The binder, a nanobody, covered a surface formed by the N-terminal helix, a second helix and a neighboring β-strand of its target, a DUF2218 domain-containing protein from Alteromonadaceae. All structures and binding outcomes described here were predicted by computer from a modelled interface, and none was measured.

Target sequence: MSIIEQVASQKQADFIADLQVSGFNPSKMINRLCKHFSHKINAVWNENQGFIEFEMGFCQLDAQGELLVFQCGAKTESELTEITDCMDSHFIRFAKQADESVRPLLMWRVTHTKEGNQND

Starting nanobody sequence: QVQLVESGGGLVQAGDSLTLSCAASGRTFSDLHVGWFRQHPGKEREFVASIIKFVGTKYYADSVKGRFTISRDDVKNMVYLQMNSLKPEDTAVYYCAAAEDGQNLDNAEYYDYWGQGTQVTVSS

Here is the predicted structure of the unmutated complex.
């Protein structure tokens, strides 16, 4: 189990947002994003994984082949939106710095993690 | 300039407990990622445990999880490694190390500052 996986396992969230993107070098983007945030908040990463610890939640990054996978979490949906908006703006900025012609479409899938209260 | 000094190593028997200490000068540990590494005879340094700067999230190598505990005292500017249920396989020189950023914290090459090491010997 990697350090990133261990740190991530210690965090819990009621709302999760998932995103997968392609067309970018996953390891370079993980490094660029995590290095940027590490100036003010906690970020830990390697070439394949990253974890950014926001005050209101977190963002986990994973390189899966050519895909960069994001998973953000927070206790409330509004806090989650703050995190995904932050990640959107930074990802788009850094993607355009590498190739000004790119127009990334970021479609987050939001899930509520609370168990269904189905007794029947 | 950061100087790290480990203490607390020694000779113990299997099943014993031992606490290692790391003192820092020049910087505050809450402002650094701090790790413990160990080096077995004839081997490279291997990761043992780390405490992440600021909030102090902790993580451990699988071989020590549940037996070792890392902690930080921000007032005394100290980091500790509490080692319980020691085994002969834990025999090594233990190093305190610190890193400026969180890149590859299970890899000794990414740590910026190192102590001199303290010997822990666990006899069966």
């Amino acid at each position: 189990m990697s350090i990133i996986e261990q740190v991530a396992s210690q965090k819990q969230a009621d709302f999760i947002a998932d995103l997968q993107v392609s067309g970018f070098n996953p390891s370079k983007m993980i490094n660029r994003l995590c290095k940027h945030f590490s100036h003010k908040i906690n970020a830990v990463w390697n070439e394949n994984q990253g974890f950014i610890e926001f005050e209101m939640g977190f963002c986990q990054l994973d390189a899966q082949g050519e895909l960069l996978v994001f998973q953000c979490g927070a206790k409330t949906e509004s806090e989650l939106t703050e995190i995904t908006d932050c990640m959107d703006s930074h990802f788009i900025r850094f993607a355009k710095q590498a190739d000004e012609s790119v127009r990334p479409l970021l479609m987050w899938r939001v899930t509520h993690t609370k168990e269904g209260n189905q007794n029947d | 300039q950061v100087q790290l000094v480990e203490s607390g190593g020694g000779l113990v028997q299997a099943g014993d407990s031992l606490t290692l200490s790391c003192a820092a000068s020049g910087r505050t540990f809450s402002d650094l990622h701090v790790g413990w590494f160990r080096q077995h005879p004839g081997k490279e340094r291997e990761f043992v445990a780390s405490i992440i700067k600021f909030v102090g999230t902790k993580y451990y190598a699988d071989s020590v999880k549940g037996r070792f505990t890392i902690s930080r005292d921000d007032v005394k500017n100290m980091v500790y490694l509490q080692m319980n249920s020691l085994k002969p396989e834990d025999t090594a020189v233990y190093y305190c190390a610190a890193a400026e950023d969180g890149q590859n914290l299970d890899n000794a090459e990414y740590y910026d500052y190192w102590g001199q090491g303290t010997q822990v010997t666990v006899s069966s």

Residues were numbered sequentially along each chain, without an antibody numbering scheme, and all replacements were in the binder. At the outset, CDR2 and nearby framework residues lay against target I3, Q6 and V7 in the first helix, with CDR2 also reaching target N42 and V44. In CDR3, G102 and N104 paired their backbones with that of target W45 in the strand.

Predicted binding was weaker for the Y59F+D101H+D106N mutant than for the starting design. Originally, Y59 in CDR2 had rested on target I3, Q6 and V7, while in CDR3 D101 had formed a salt bridge with target K35 and D106 had touched target I3. The mutant could not be placed reliably. Losing the charge opposite K35 was a plausible cost, although it could not be separated from the other changes.

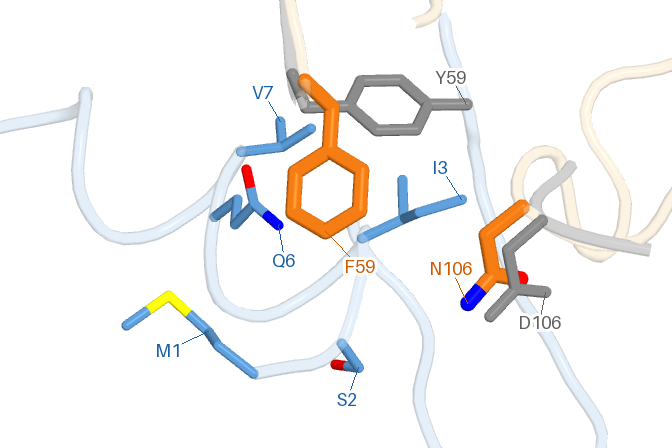
Y59F and D106N, laid onto the earlier pose, with old side chains in gray, new ones in orange and target M1, S2, I3, Q6 and V7 in blue. These views use one predicted model apiece and draw its polar contacts as dashes; the description keeps to bonds found in a majority of the models.

G102K+Q103L, in CDR3, came out far behind the starting design in the prediction. Both original residues had engaged target W45, G102 through backbone hydrogen bonding and Q103 through packing. No dependable binding mode emerged, but a long lysine in place of glycine may have obstructed the close approach of the backbones.

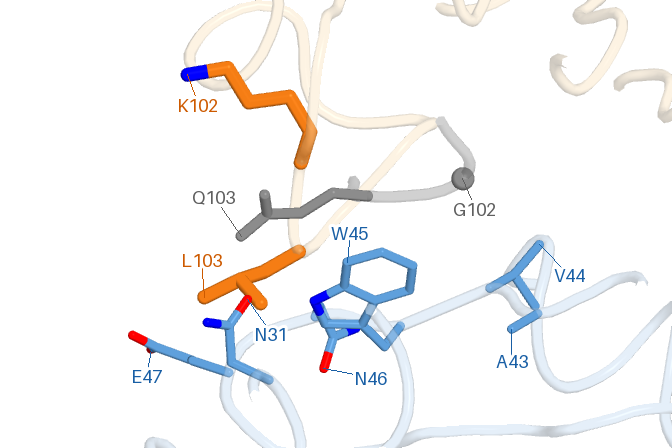
G102K and Q103L beside target N31 and A43 to E47.

V55T+G102L was predicted to weaken binding greatly. V55 in CDR2 had only grazed target E53, whereas G102 had paired with the target strand. The bulky leucine was therefore the likelier cause, though the mutant's position on the target was uncertain.

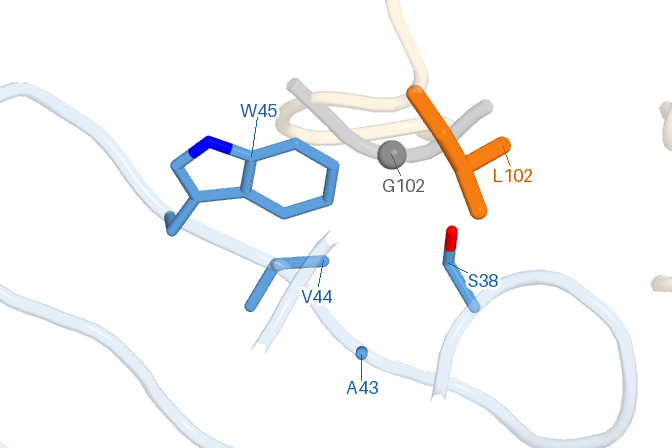
G102L with target S38, A43, V44 and W45.

With H33Y+Y59P, the modelled interface improved greatly, and this mutant became the best design so far. H33 in CDR1 had scarcely reached target N42, A43 and V44. The longer tyrosine hydrogen-bonded to N42 and the A43 backbone and packed against V44. In CDR2, P59 kept contact with target I3 and Q6 but not V7. Elsewhere, binder T57 reached target Q10, and binder D62 bonded to the backbone of target M1. The new contacts pointed to the tyrosine, but neither replacement was tested alone.

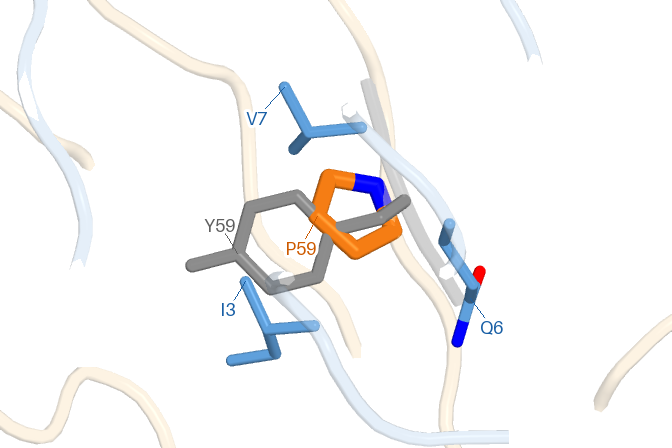
Y59P facing target I3, Q6 and V7.

Adding K53I+T57N+G102V to this new design sharply reduced predicted binding. In CDR2, K53 had hydrogen-bonded to the backbone of target S38, and T57 had lain against target V7 and Q10. No reliable complex was obtained. An isoleucine side chain cannot donate a hydrogen bond, and the branched valine may have crowded the pairing with target W45.

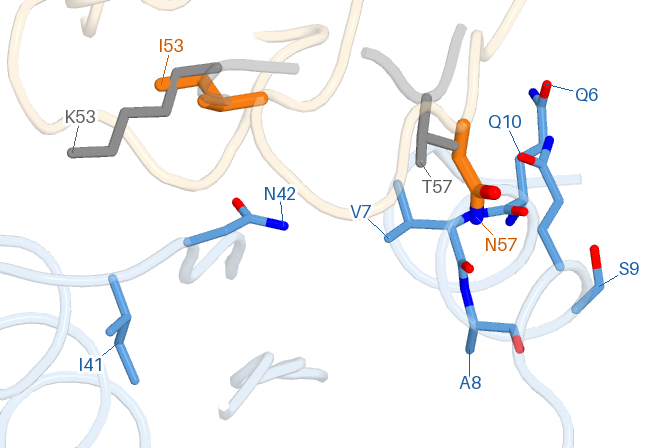
K53I and T57N, laid onto the earlier pose, with target Q6 to Q10, I41 and N42.

The F54L+G102A mutant came out far behind the best design so far in the prediction. A102 preserved the backbone bond to target W45 and added contact with target V44, but binder Y33 lost its own packing on V44. In CDR2, L54 did not maintain the contact that phenylalanine had made with target I41. Even a methyl group at position 102 may thus have disturbed the fit, although the missing aromatic ring could also have been responsible.

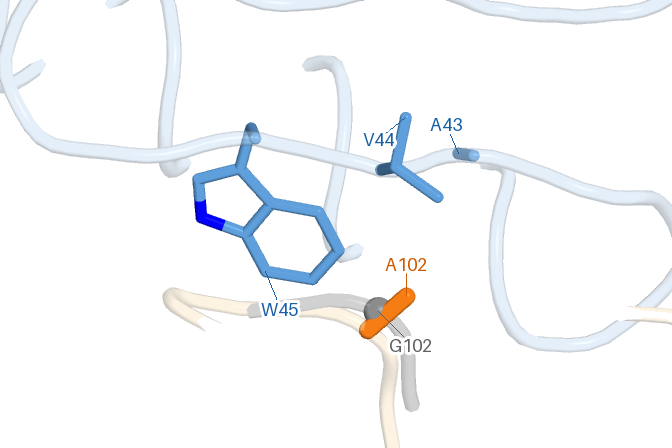
G102A next to target A43, V44 and W45.

For D101E+G102R, predicted binding was much weaker. Glutamate retained the charge with which D101 had engaged target K35, whereas arginine put a large side chain where glycine had met the target strand. Arginine seemed the more disruptive change, but the new contacts could not be established.

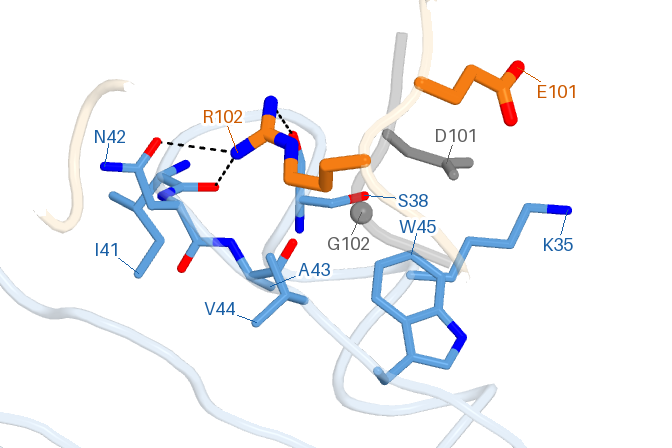
D101E and G102R among target K35, S38 and I41 to W45.

The modelled interface deteriorated with S50G+D106L. Glycine removed the faint contact between S50 in CDR2 and target I3, while L106 lay against I3 as the aspartate had. A more hydrophobic partner for I3 thus brought no net benefit in this pair, and the contacts did not clearly explain the decline.

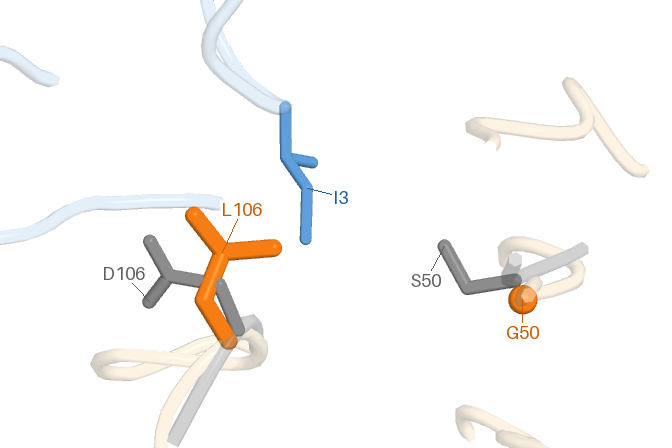
S50G and D106L around target I3.

S50G+K58R left predicted binding essentially unchanged and was not carried forward. R58 in CDR2, like the lysine before it, only brushed target Q6. Binder positions 50 and 106 lost contact or packing with target I3, and binder T57 lost its packing on target Q10, suggesting that these interactions mattered little. By inference, D106L was the likelier liability in the preceding mutant.

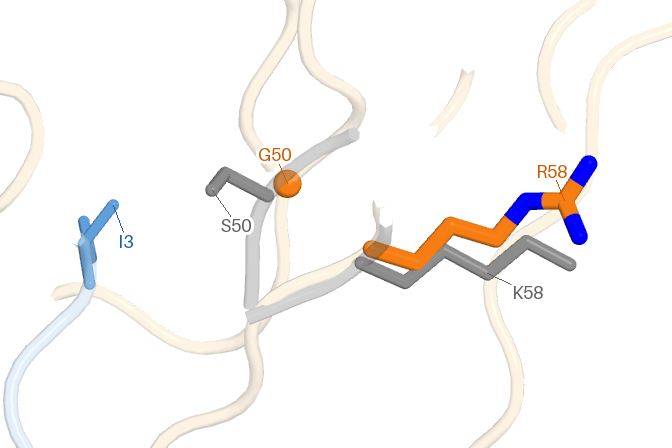
S50G and K58R with target I3.

S50R+N104G was predicted to weaken binding severely. N104 in CDR3 had paired with the backbone of target W45 and rested against target N46, while S50 had lain just within reach of target I3. The mutant had no well-defined placement. Glycine may have loosened the paired loop, or arginine may have been too large for the space near I3.

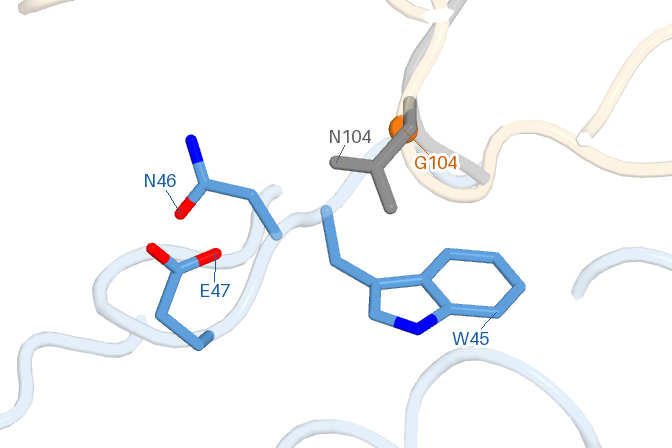
N104G alongside target W45, N46 and E47.

F54Y+D101E came out ahead in the prediction, and both replacements joined H33Y+Y59P in the best design so far. Y54 kept an aromatic ring on target I41, and E101 kept the salt bridge to target K35. Packing was lost between binder position 101 and target W45, and between binder I52 and target N42, so the contacts offered no clear reason for the gain. The result did reinforce the suspicion that arginine had caused the decline of D101E+G102R.

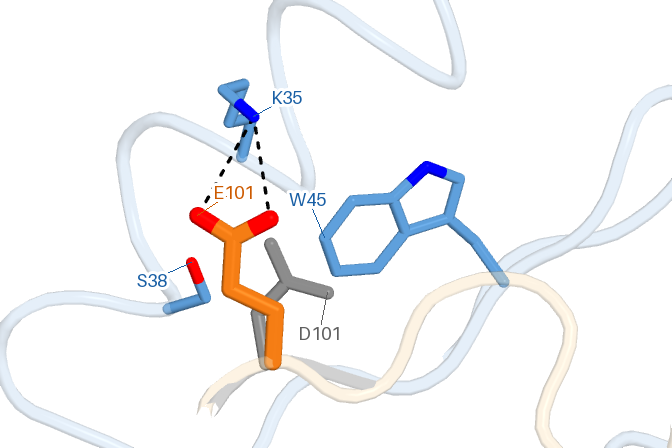
D101E with target K35, S38 and W45.

Against that design, E101D+L105M+D106E in CDR3 reduced predicted binding. D101 held the salt bridge to target K35 and regained target W45, while M105 remained marginal to target I3 and V44. E106 contacted target S2 and I3 and bonded to the I3 backbone. Binder Y33 also exchanged its hydrogen bond to target N42 for one to the I41 backbone. The added contacts did not account for the outcome, which was consistent with a preference for glutamate at position 101.

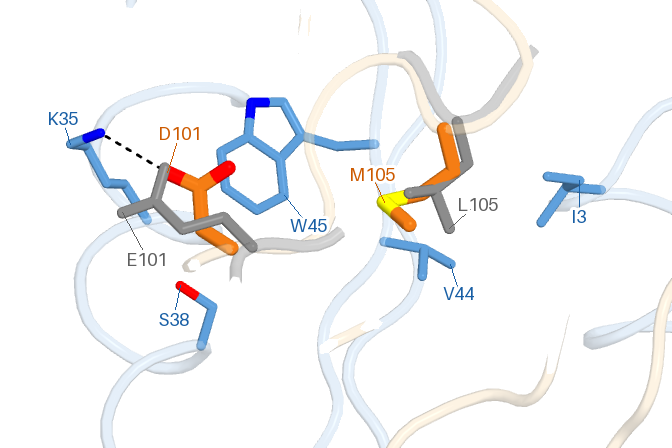
E101D and L105M near target I3, K35, S38, V44 and W45.

The modelled interface deteriorated sharply in the Y33F+G102R mutant. Y33 had hydrogen-bonded to target N42 and A43, and phenylalanine lacks the hydroxyl suited to that role. Arginine again replaced the glycine paired with target W45. Either change could have been costly, and the complex was too uncertain to distinguish them.

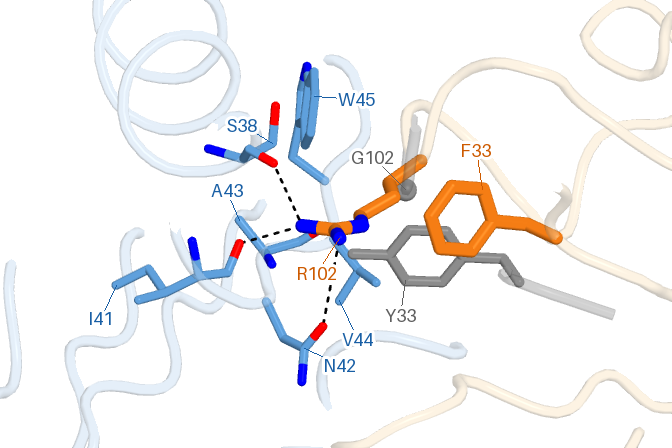
Y33F and G102R with target S38 and I41 to W45.

Predicted binding was stronger with I52L+T57N+K58T, and these CDR2 replacements were carried into the best design so far. L52 added target N42 to the V7 and V44 contacts made by isoleucine. Where T57 had only packed, N57 hydrogen-bonded to the backbones of target Q6, V7 and S9, plausibly because its amide suited the exposed backbone groups at the helix end. T58 stayed peripheral, near target Q6. Binder Y33 gave up its N42 bond and V44 packing for bonds to target S38 and the I41 backbone, and binder D62 lost its bond to target M1. No single replacement could be credited.

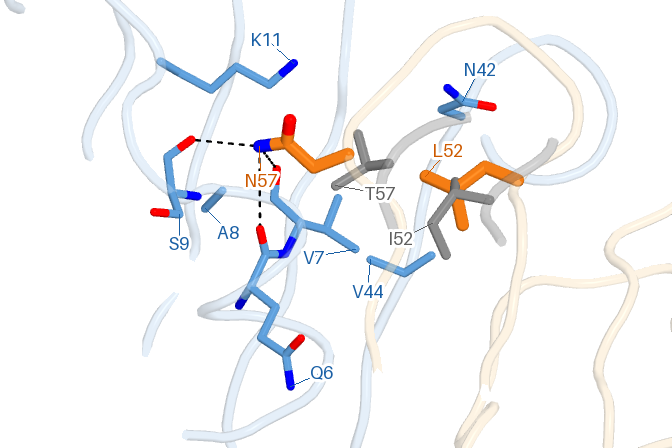
I52L and T57N with target Q6 to S9, K11, N42 and V44.

L52F+E100N came out behind this updated design in the prediction. F52 kept the leucine's contacts and also reached target I3, while N100 in CDR3 lost the glutamate's slight contact with target S38 and H39. Binder Y33 regained target V44 but lost its bonds to target S38 and I41. The larger ring may have shifted the interface, at a cost that new bonds from binder N57 to target E53 and binder D62 to target M1 did not repay.

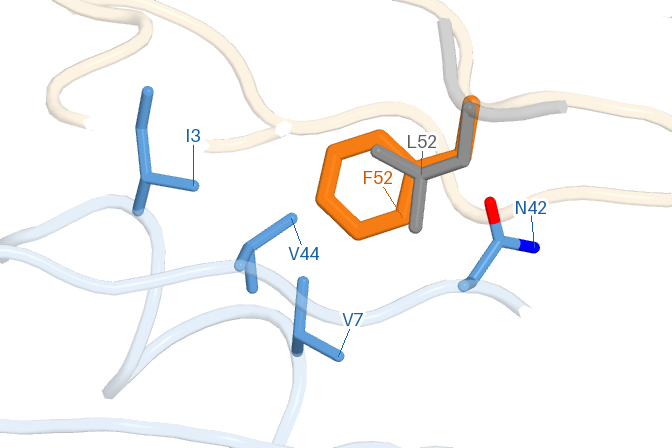
L52F among target I3, V7, N42 and V44.

K53Y+P59N greatly reduced predicted binding. K53 had hydrogen-bonded to the backbones of target S38 and H39, at a helix end where a positive charge is generally favorable. Y53 instead bonded to the backbone of target I41 and leaned on target N42. N59 touched target I3 and Q6 but lacked the V7 contact that proline had by then acquired, and binder Y33 again lost its bonds to target S38 and I41. A weaker hold on the second helix was a reasonable, though unproven, explanation.

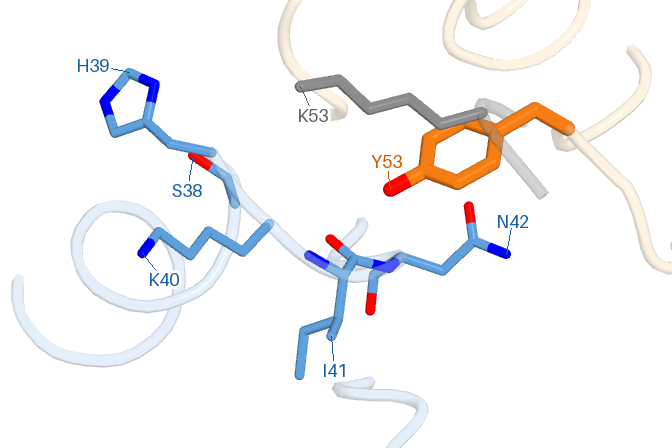
K53Y beside target S38 to N42.

The best design overall carried H33Y+I52L+F54Y+T57N+K58T+Y59P+D101E. Its interface was modelled with confidence, and its predicted binding was much stronger than that of the starting nanobody.

Final nanobody sequence: QVQLVESGGGLVQAGDSLTLSCAASGRTFSDLYVGWFRQHPGKEREFVASILKYVGNTPYADSVKGRFTISRDDVKNMVYLQMNSLKPEDTAVYYCAAAEEGQNLDNAEYYDYWGQGTQVTVSS

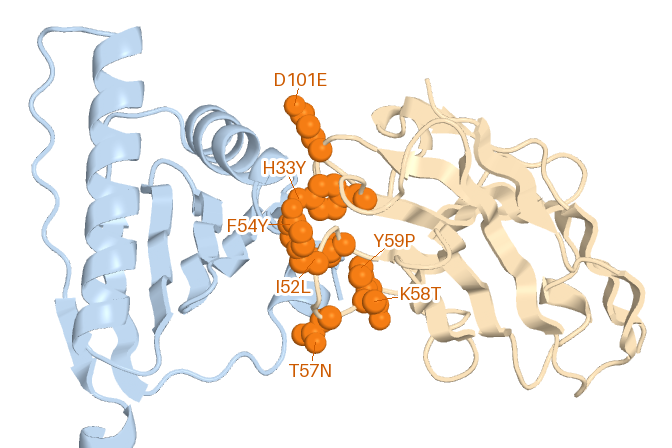
The whole final complex, with the target in pale blue, the binder in pale orange and side chains that differ from the start as orange spheres.

Taken together, the predictions favored a binder that paired CDR3 with the target strand at W45, using G102 and N104 for backbone bonds and Q103 for packing. They also favored an acidic residue at binder position 101, probably glutamate, opposite target K35. Around target S38 to A43, the preferred binder residues were a hydrogen-bonding tyrosine at 33, a lysine at 53 and an aromatic ring at 54. Along the first helix, the best model placed binder F47 and P59 against target I3, a medium-sized aliphatic residue at 52 between target V7 and V44, and an asparagine at 57 against the target backbone.

Because replacements were always made in groups, these preferences remained inferences. The clearest thing to avoid was a side chain at binder position 102, since every mutant carrying one, even alanine, had much weaker predicted binding. The predictions also disfavored mutants that removed the Y33 hydroxyl, the K53 amine or the charge at 101, replaced N104 or D106, or added bulk at 50 or 52, even when they made additional contacts.